# Shaping a minibinder against a DUF1150 protein

The target is a DUF1150 family protein from Paracoccaceae. Its binding site combines an exposed strand edge with a neighbouring helix bearing both hydrophobic and positively charged side chains.

Target sequence: MTDKTNPKAFPAASGQPIVYVREAQRETLPDELKRAPGPIYALHDEAGNQLALTPDRKLAFALARRNDFEPHSVH

Starting binder, 84 residues: GSKSKIEYVIIFPVSSDDENEVYEVEYKTKNRPGVVHLRFTFNKKDLDNPKVEVIAGGDNKELVEEAKENGKEVIKEVIEEEQQ

Backbone model:
């Protein structure tokens, strides 16, 4: 038996809960955002709940910091 | 927690000119009914006092005030970074 639980978890440097910023897939977006001319970024908590959508990646990071999360970029 | 648990936030830029940045925010927290929709107009020379228009959800005064404060600080931070 192998213990191959090997999550790519980043340790929280600040002690705050971690959230993730990644580009959202078009099919998951609300209809009004599907036609946006550029990428839309999503903010997710560790449980997978989507917390925010924005076309501005800096806004996603700022939102996380202002709400006491430590944001990490993921692919 | 320190703030209401966010159910979702959508923040998007609406327009920008030499003097102003305009953003819109849709904001909903868990444990409260309703969603608010605000429009922020920031003067680039005075980021501490944006004009805030309530587009929808204004009858929920607590949610409106929370959305104003959170949205203002988030957007201000981004505008300040872009000005550097």
């Amino acid at each position: 038996m192998t213990d191959k639980t090997n999550p790519k978890a980043f340790p929280a440097a600040s002690g705050q809960p971690i959230v993730y910023v990644r580009e959202a897939q078009r099919e998951t977006l609300p209809d009004e955002l599907k036609r946006a001319p550029g990428p839309i970024y999503a903010l997710h908590d560790e449980a997978g709940n989507q917390l925010a959508l924005t076309p501005d990646r800096k806004l996603a990071f700022a939102l996380a910091r202002r709400n006491d999360f430590e944001p990490h970029s993921v692919h | 927690g320190s703030k209401s648990k966010i159910e979702y936030v959508i923040i998007f830029p609406v327009s920008s000119d030499d003097e102003n940045e305009v953003y819109e925010v849709e904001y909903k927290t868990k444990n409260r009914p309703g969603v608010v929709h605000l429009r922020f107009t920031f003067n680039k020379k005075d980021l501490d006092n944006p004009k805030v228009e309530v587009i929808a959800g204004g009858d929920n005064k607590e949610l409106v005030e929370e959305a104003k404060e959170n949205g203002k600080e988030v957007i201000k931070e981004v505008i300040e970074e872009e000005q550097q």

At the start, binder V9 and I11 pair their backbone with the target strand at L51 and L53, while the binder's helix lies along target residues K58 to N67. All structures and binding outcomes here are computed, not measured.

Each mutant adds its swaps, always in the binder, to the running best. They carry forward only if predicted binding improves.

## 1. I6→N/E7→H

Q: Does the I6→N/E7→H mutant gain or lose predicted affinity?

A: It loses predicted affinity, and its placement on the target becomes uncertain. Binder I6, in a loop, rests against target N67 in the running best, while binder E7 only grazes target Q50 and L51. Losing the hydrophobic contact is a plausible cause, though the swaps are not tested separately.

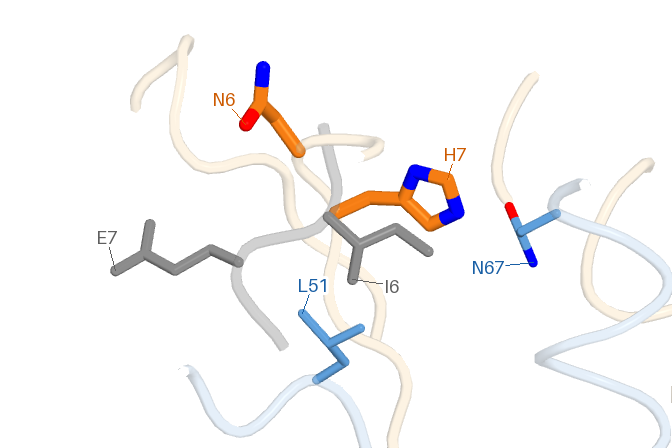
I6→N/E7→H is overlaid on the earlier pose near target L51 and N67, with old side chains gray, new ones orange and target residues blue. Dashes in these pictures mark polar contacts in a single prediction; some don't hold up in repeat predictions, and the text doesn't count them.

## 2. K3→R/I11→F

Q: Is K3→R/I11→F predicted to make a worse binder than the running best?

A: No, predicted binding is about the same. Binder position 3 makes no lasting contact either way. On the pairing strand, binder I11 hydrogen-bonds through its backbone to target L53 and T54 and touches L59. Phenylalanine instead lies against target T54, L59 and L63, while binder F12 loses target P55. Added packing may offset the lost contacts.

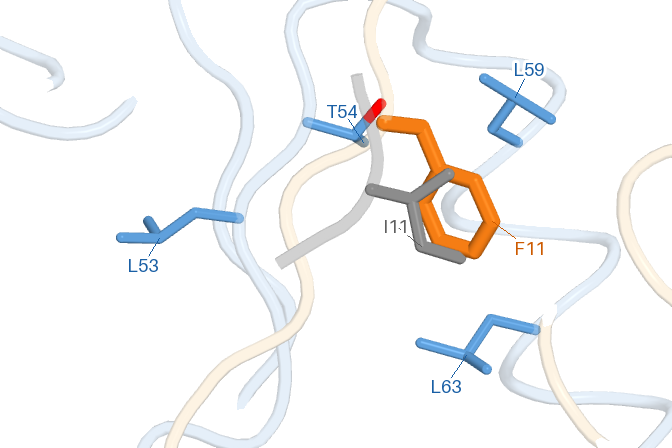
I11→F is shown with target L53, T54, L59 and L63.

## 3. K3→Q/V74→I

Q: Is modelled binding better after K3→Q/V74→I, or not?

A: It is modelled as worse, with no reliable bound arrangement. Binder K3 has no steady contact to lose, but V74, on the binder's helix, nestles against target A62, L63 and R66. Isoleucine's extra carbon may crowd this meeting of helices.

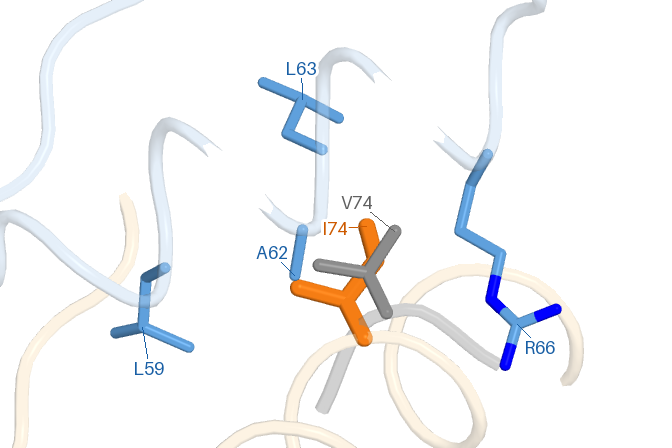
V74→I is shown with target L59, A62, L63 and R66.

## 4. E7→S/I11→F

Q: Is the E7→S/I11→F mutant expected to bind less well than the running best?

A: No, it is expected to bind about as well. Serine at binder position 7 skims target Q50 and L51, as glutamate does. Binder F11 keeps target L59 and reaches L63, but again the backbone bonds drop out. Binder I6 also gains target L63, and binder F12 loses target P55. Position 11 seems to tolerate a larger hydrophobic group without benefiting.

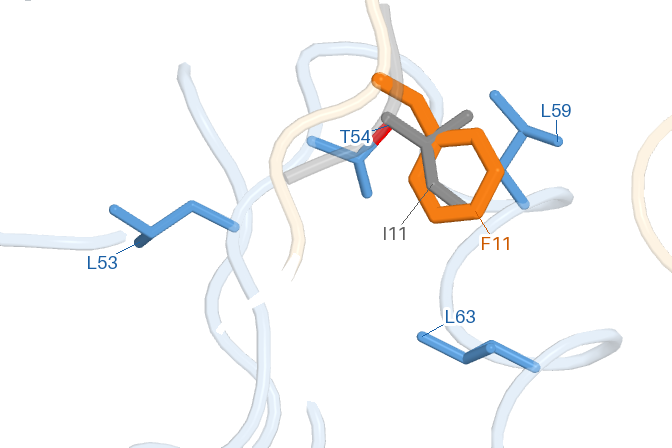
I11→F appears beside target L53, T54, L59 and L63.

## 5. K51→T/E73→P

Q: Which word fits predicted binding after K51→T/E73→P: stronger or weaker?

A: Neither; the prediction is about equal. Binder strand position 51 stays off the interface. At binder helix position 73, proline leans on target R66 just as glutamate does, suggesting that this contact needs no negative charge. Proline often disrupts helices, yet appears tolerated here.

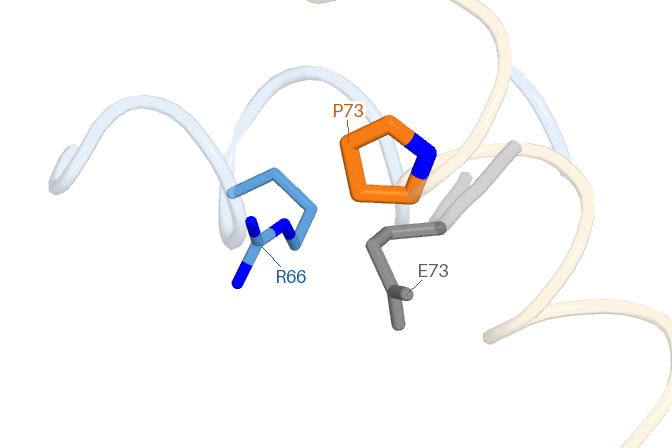
E73→P is shown with target R66.

## 6. E73→Y/V78→L

Q: Does E73→Y/V78→L reduce the binder's modelled hold on the target?

A: Yes, the modelled hold is reduced, and the pose is doubtful. In the running best, binder E73 meets target R66, and binder V78 meets target K58 and L59. Both swaps enlarge side chains on the binder's helix, so either could spoil a close fit.

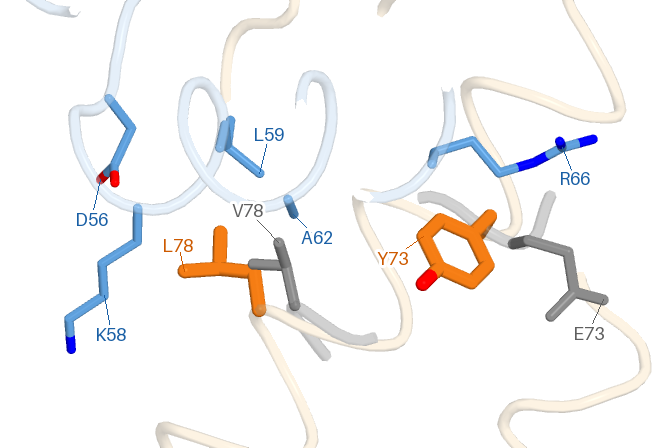
V78→L and E73→Y are shown with target D56, K58, L59, A62 and R66.

## 7. S2→N/K44→Y

Q: Does S2→N/K44→Y bring a gain or a loss in predicted affinity?

A: A predicted gain, and this mutant becomes the running best. Both binder positions lie in loops without steady target contact, before or after. Binder F12 newly reaches target A36, which may reflect an indirect adjustment, but the contacts do not explain how either swap would help.

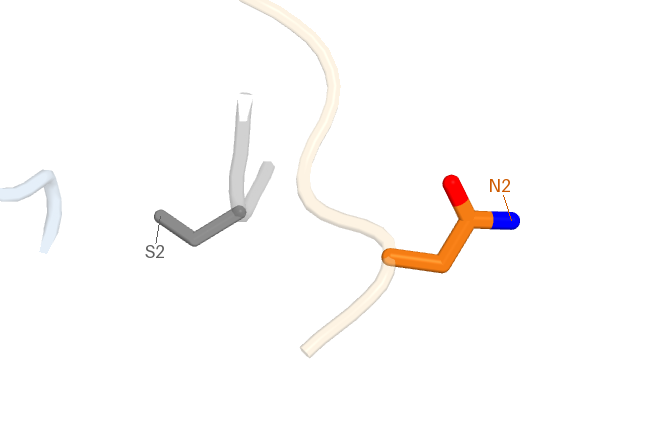
S2→N is shown with the old binder laid onto the new pose and no target residue close enough to draw.

## 8. H37→E/N70→V

Q: Is the binder predicted to be worse after H37→E/N70→V?

A: Yes, it is predicted to bind far worse, and no dependable complex emerges. Binder H37 sits on a strand with no steady target partner, whereas N70, on the binder's helix, hydrogen-bonds to target N67. Valine's side chain cannot make that bond, a likely source of the loss.

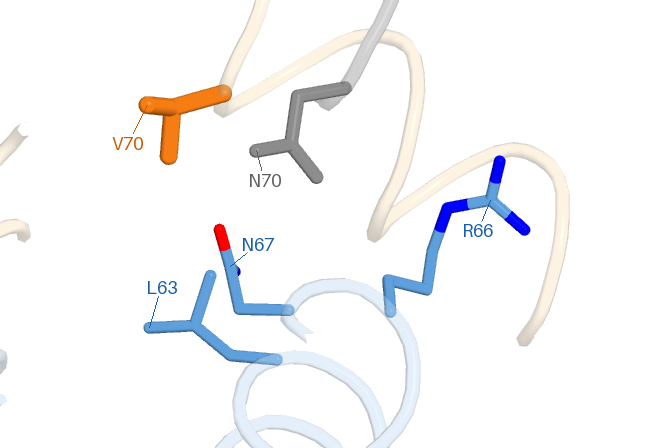
N70→V is shown with target L63, R66 and N67.

## 9. K30→E/N70→A

Q: Does computed binding improve with K30→E/N70→A, or not?

A: It does not: computed binding is far worse, and the pose is unresolved. Binder loop residue K30 only brushes target D45 and N49, though glutamate there might repel the aspartate. Small alanine fares as badly as branched valine at binder position 70, pointing to the missing hydrogen bond with target N67 more than to crowding. Neither mutant isolates that swap, however.

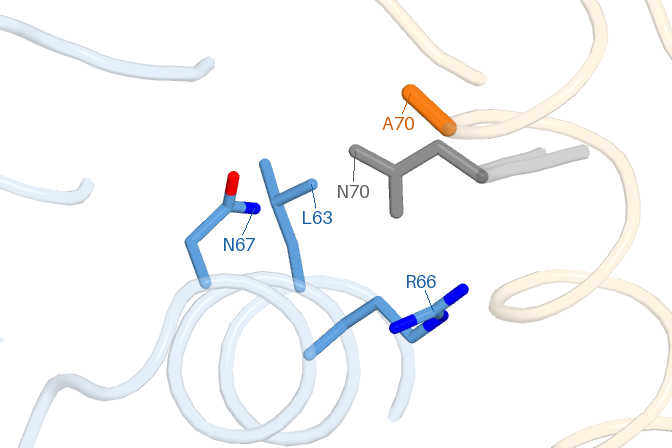
N70→A is shown with target L63, R66 and N67.

## 10. I11→T/E77→Y

Q: Does the I11→T/E77→Y mutant bind less well in the prediction?

A: Yes, far less well, and its predicted placement is unreliable. Threonine offers less hydrophobic surface where binder I11 covers target L59. Tyrosine removes the charge behind the salt bridge from binder helix residue E77 to target R65. Either loss could matter.

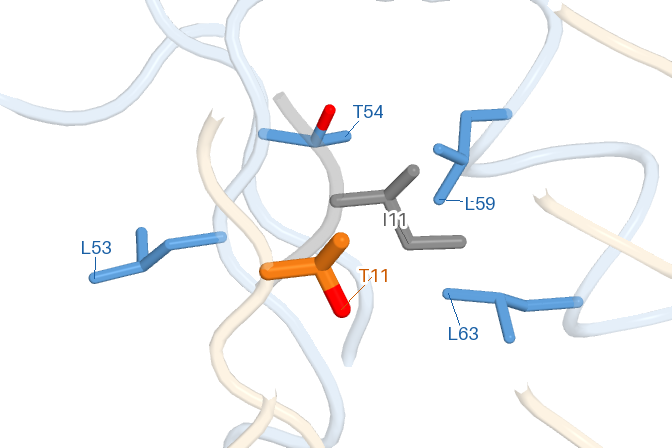
I11→T is shown with target L53, T54, L59 and L63.

## 11. I11→K/P13→F

Q: Stronger or weaker: what is expected of binding after I11→K/P13→F?

A: Much weaker binding is expected, with no trustworthy pose. Lysine puts a charge where binder I11 meets hydrophobic target L59. Further along the binder strand, phenylalanine adds bulk where compact P13 meets target P55. Both are plausible mismatches.

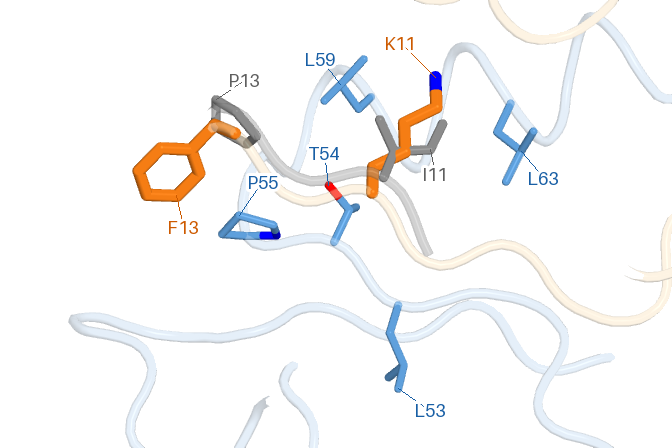
I11→K/P13→F is overlaid on the earlier pose near target L53, T54, P55, L59 and L63.

## 12. Y8→S/E82→K

Q: Does Y8→S/E82→K loosen the predicted hold on the target?

A: No, the predicted hold becomes much firmer, making this the running best. Binder helix residue E82 sits near target D56, negative against negative. Lysine makes only glancing contact there, so relief of repulsion is a likelier explanation than a new salt bridge. On the binder strand, Y8 grazes target P30 and L51, and serine grazes only the latter; this swap may contribute too.

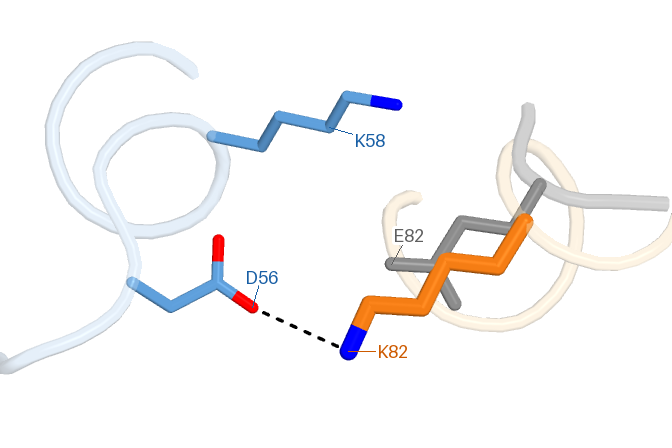
E82→K is shown with target D56 and K58.

## 13. K3→F/E81→D

Q: Is the K3→F/E81→D mutant predicted to gain or lose affinity?

A: It loses a great deal of predicted affinity. Binder K3, which now rests on target D68, gives way to a ring touching target L51, L63, N67 and F69. On the binder's helix, D81 turns a faint contact with target K58 into a salt bridge. Binder I11 gains target L63, while binder I6 loses target F69. The ring may displace the binder's loop, but these mostly favorable-looking contacts do not explain so large a loss.

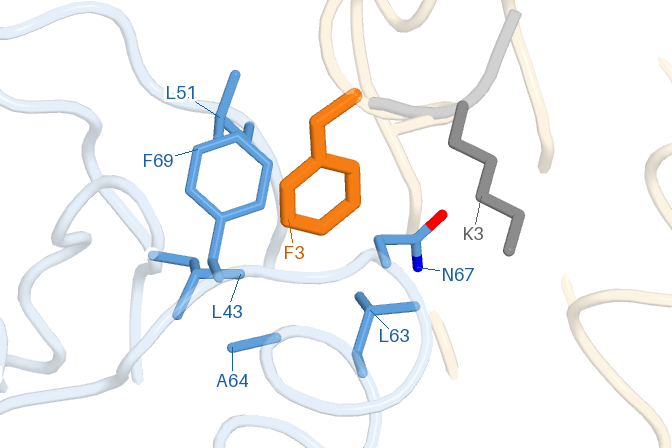
K3→F is shown near target L51, L63, N67 and F69, with the old binder laid onto the new pose.

## 14. V9→T/E81→D

Q: Is V9→T/E81→D modelled as a worse binder than the running best?

A: Yes, modelled binding is far worse. Binder T9 keeps valine's backbone bonds to target L51 and L53 and its contact with L63, and binder I6 gains target L51. Placing a hydroxyl among leucines may be costly. Binder D81 again bridges to target K58, yet its presence in another large loss makes it suspect as well, perhaps because aspartate suits helices poorly.

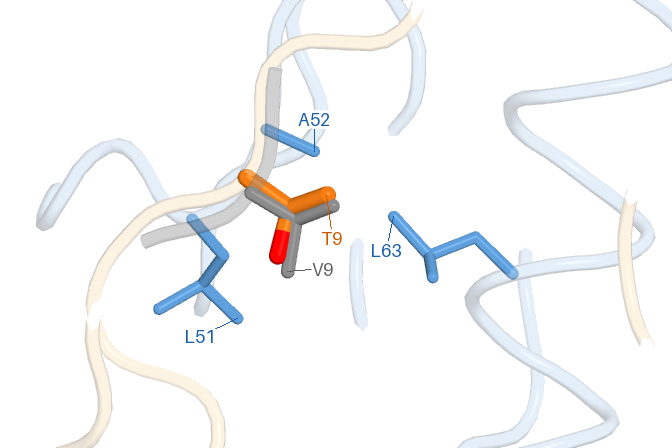
V9→T is shown with target L51, A52 and L63.

## 15. I10→P/E81→S

Q: Is predicted binding better after I10→P/E81→S, or not?

A: It is predicted to be far worse, with the binding geometry in doubt. Binder I10 only lightly touches target L33 and L53, as binder E81 does target K58. But position 10 lies between the binder's strand-pairing residues, where proline could distort the backbone. Serine may also destabilize the binder's helix.

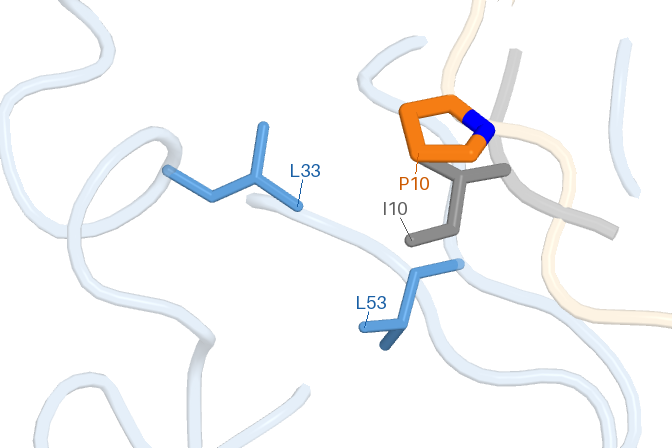
I10→P is shown with target L33 and L53.

## 16. K3→H/S4→G

Q: Is the K3→H/S4→G mutant computed to bind less well?

A: No, it is computed to bind about as well. Binder position 3 loosens its contact with target D68, and binder position 4 gives up a backbone hydrogen bond to target N67. These loop contacts appear dispensable.

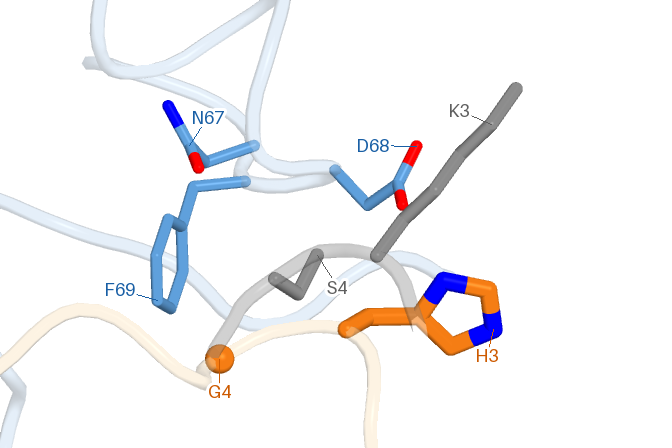
S4→G and K3→H are shown with target N67, D68 and F69.

## 17. F12→I/V54→I

Q: Is predicted binding stronger or weaker with F12→I/V54→I?

A: Stronger, by prediction, and this becomes the running best. On the pairing strand, binder I12 keeps phenylalanine's contacts with target L33 and P55 but drops A36, while binder P13 gains target L59. A branched, strand-favoring side chain may seat this segment better. Binder strand position 54 stays off the target, but could help through the binder's own fold.

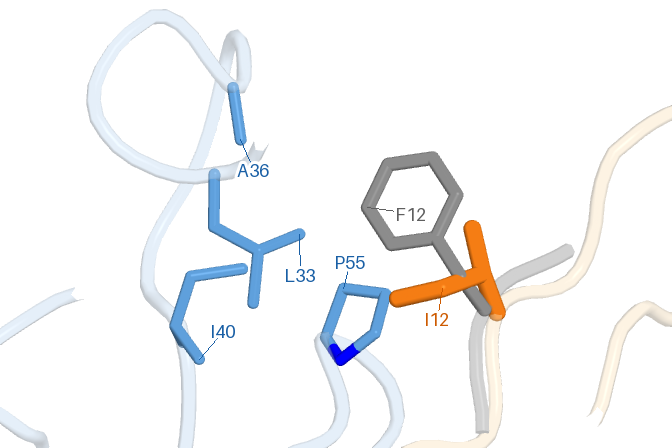
F12→I is shown with target L33, A36, I40 and P55.

## 18. E7→D/V74→R

Q: Does E7→D/V74→R weaken the expected hold on the target?

A: Yes, the expected hold falls sharply, and no convincing pose remains. Binder E7 is marginal, skimming target Q50 and L51. Arginine at binder position 74 is the likelier cause, bringing bulk and charge against target A62 and L63, beside the already positive target R66.

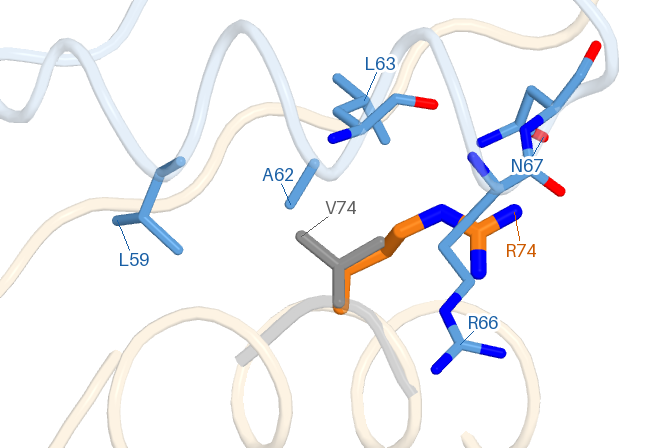
V74→R is overlaid on the earlier pose near target L59, A62, L63, R66 and N67.

## 19. K30→A/E73→D

Q: Does the K30→A/E73→D mutant gain or lose predicted affinity?

A: Neither; predicted affinity is essentially unchanged. Binder loop position 30 has no lasting target contact with either residue. Binder D73 still rests on target R66, so a shorter side chain seems sufficient.

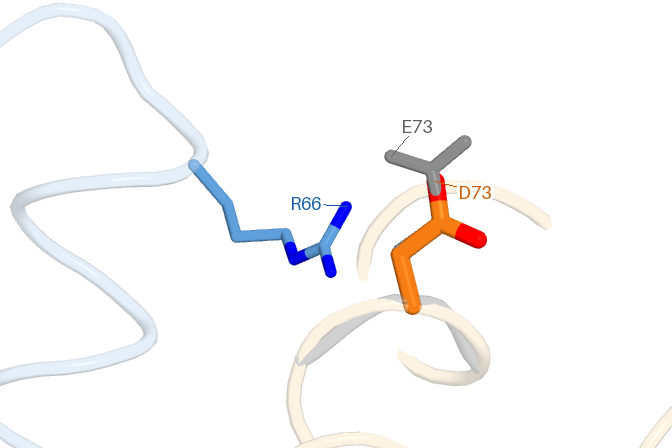
E73→D is shown with target R66.

## What this target wants

The overall best is mutant 17, which carries S2→N/Y8→S/F12→I/K44→Y/V54→I/E82→K. It is predicted to bind far better than the start, with a confidently modelled interface.

Final binder: GNKSKIESVIIIPVSSDDENEVYEVEYKTKNRPGVVHLRFTFNYKDLDNPKVEIIAGGDNKELVEEAKENGKEVIKEVIEEKQQ

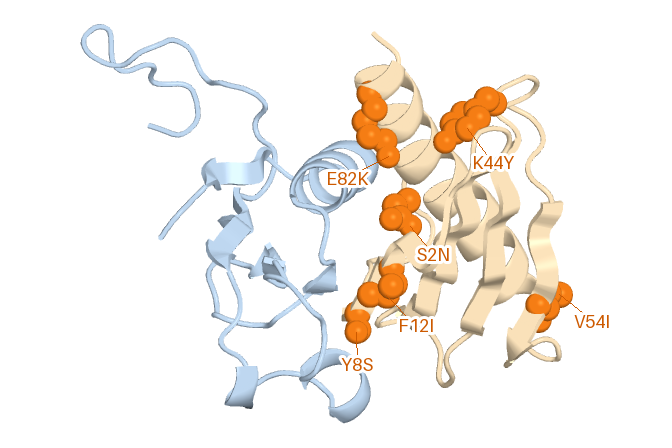
The whole final complex shows the target in pale blue, the binder in pale orange and side chains that differ from the start as orange spheres.

Because the swaps come in pairs, lessons about single positions are inferences. The predictions favor an unbroken, hydrophobic binder strand paired with target L51 and L53. That means valine at 9, isoleucine or phenylalanine at 11, and I12 and P13 beside target P55.

On the binder's helix, they favor N70 hydrogen-bonding to target N67, compact valines at 74 and 78 against the target helix, and E77 forming salt bridges with target R65 and R66. Lysine appears preferable to glutamate at binder position 82, near target D56. Binder position 73 accepts glutamate, aspartate or proline, while 81 is best left as glutamate.

In the binder, the predictions argue against polar side chains at 6, 9 and 11, proline at 10, phenylalanine at 3 or 13, extra bulk at 73, 74 or 78, and losing the polar contacts at 70 and 77.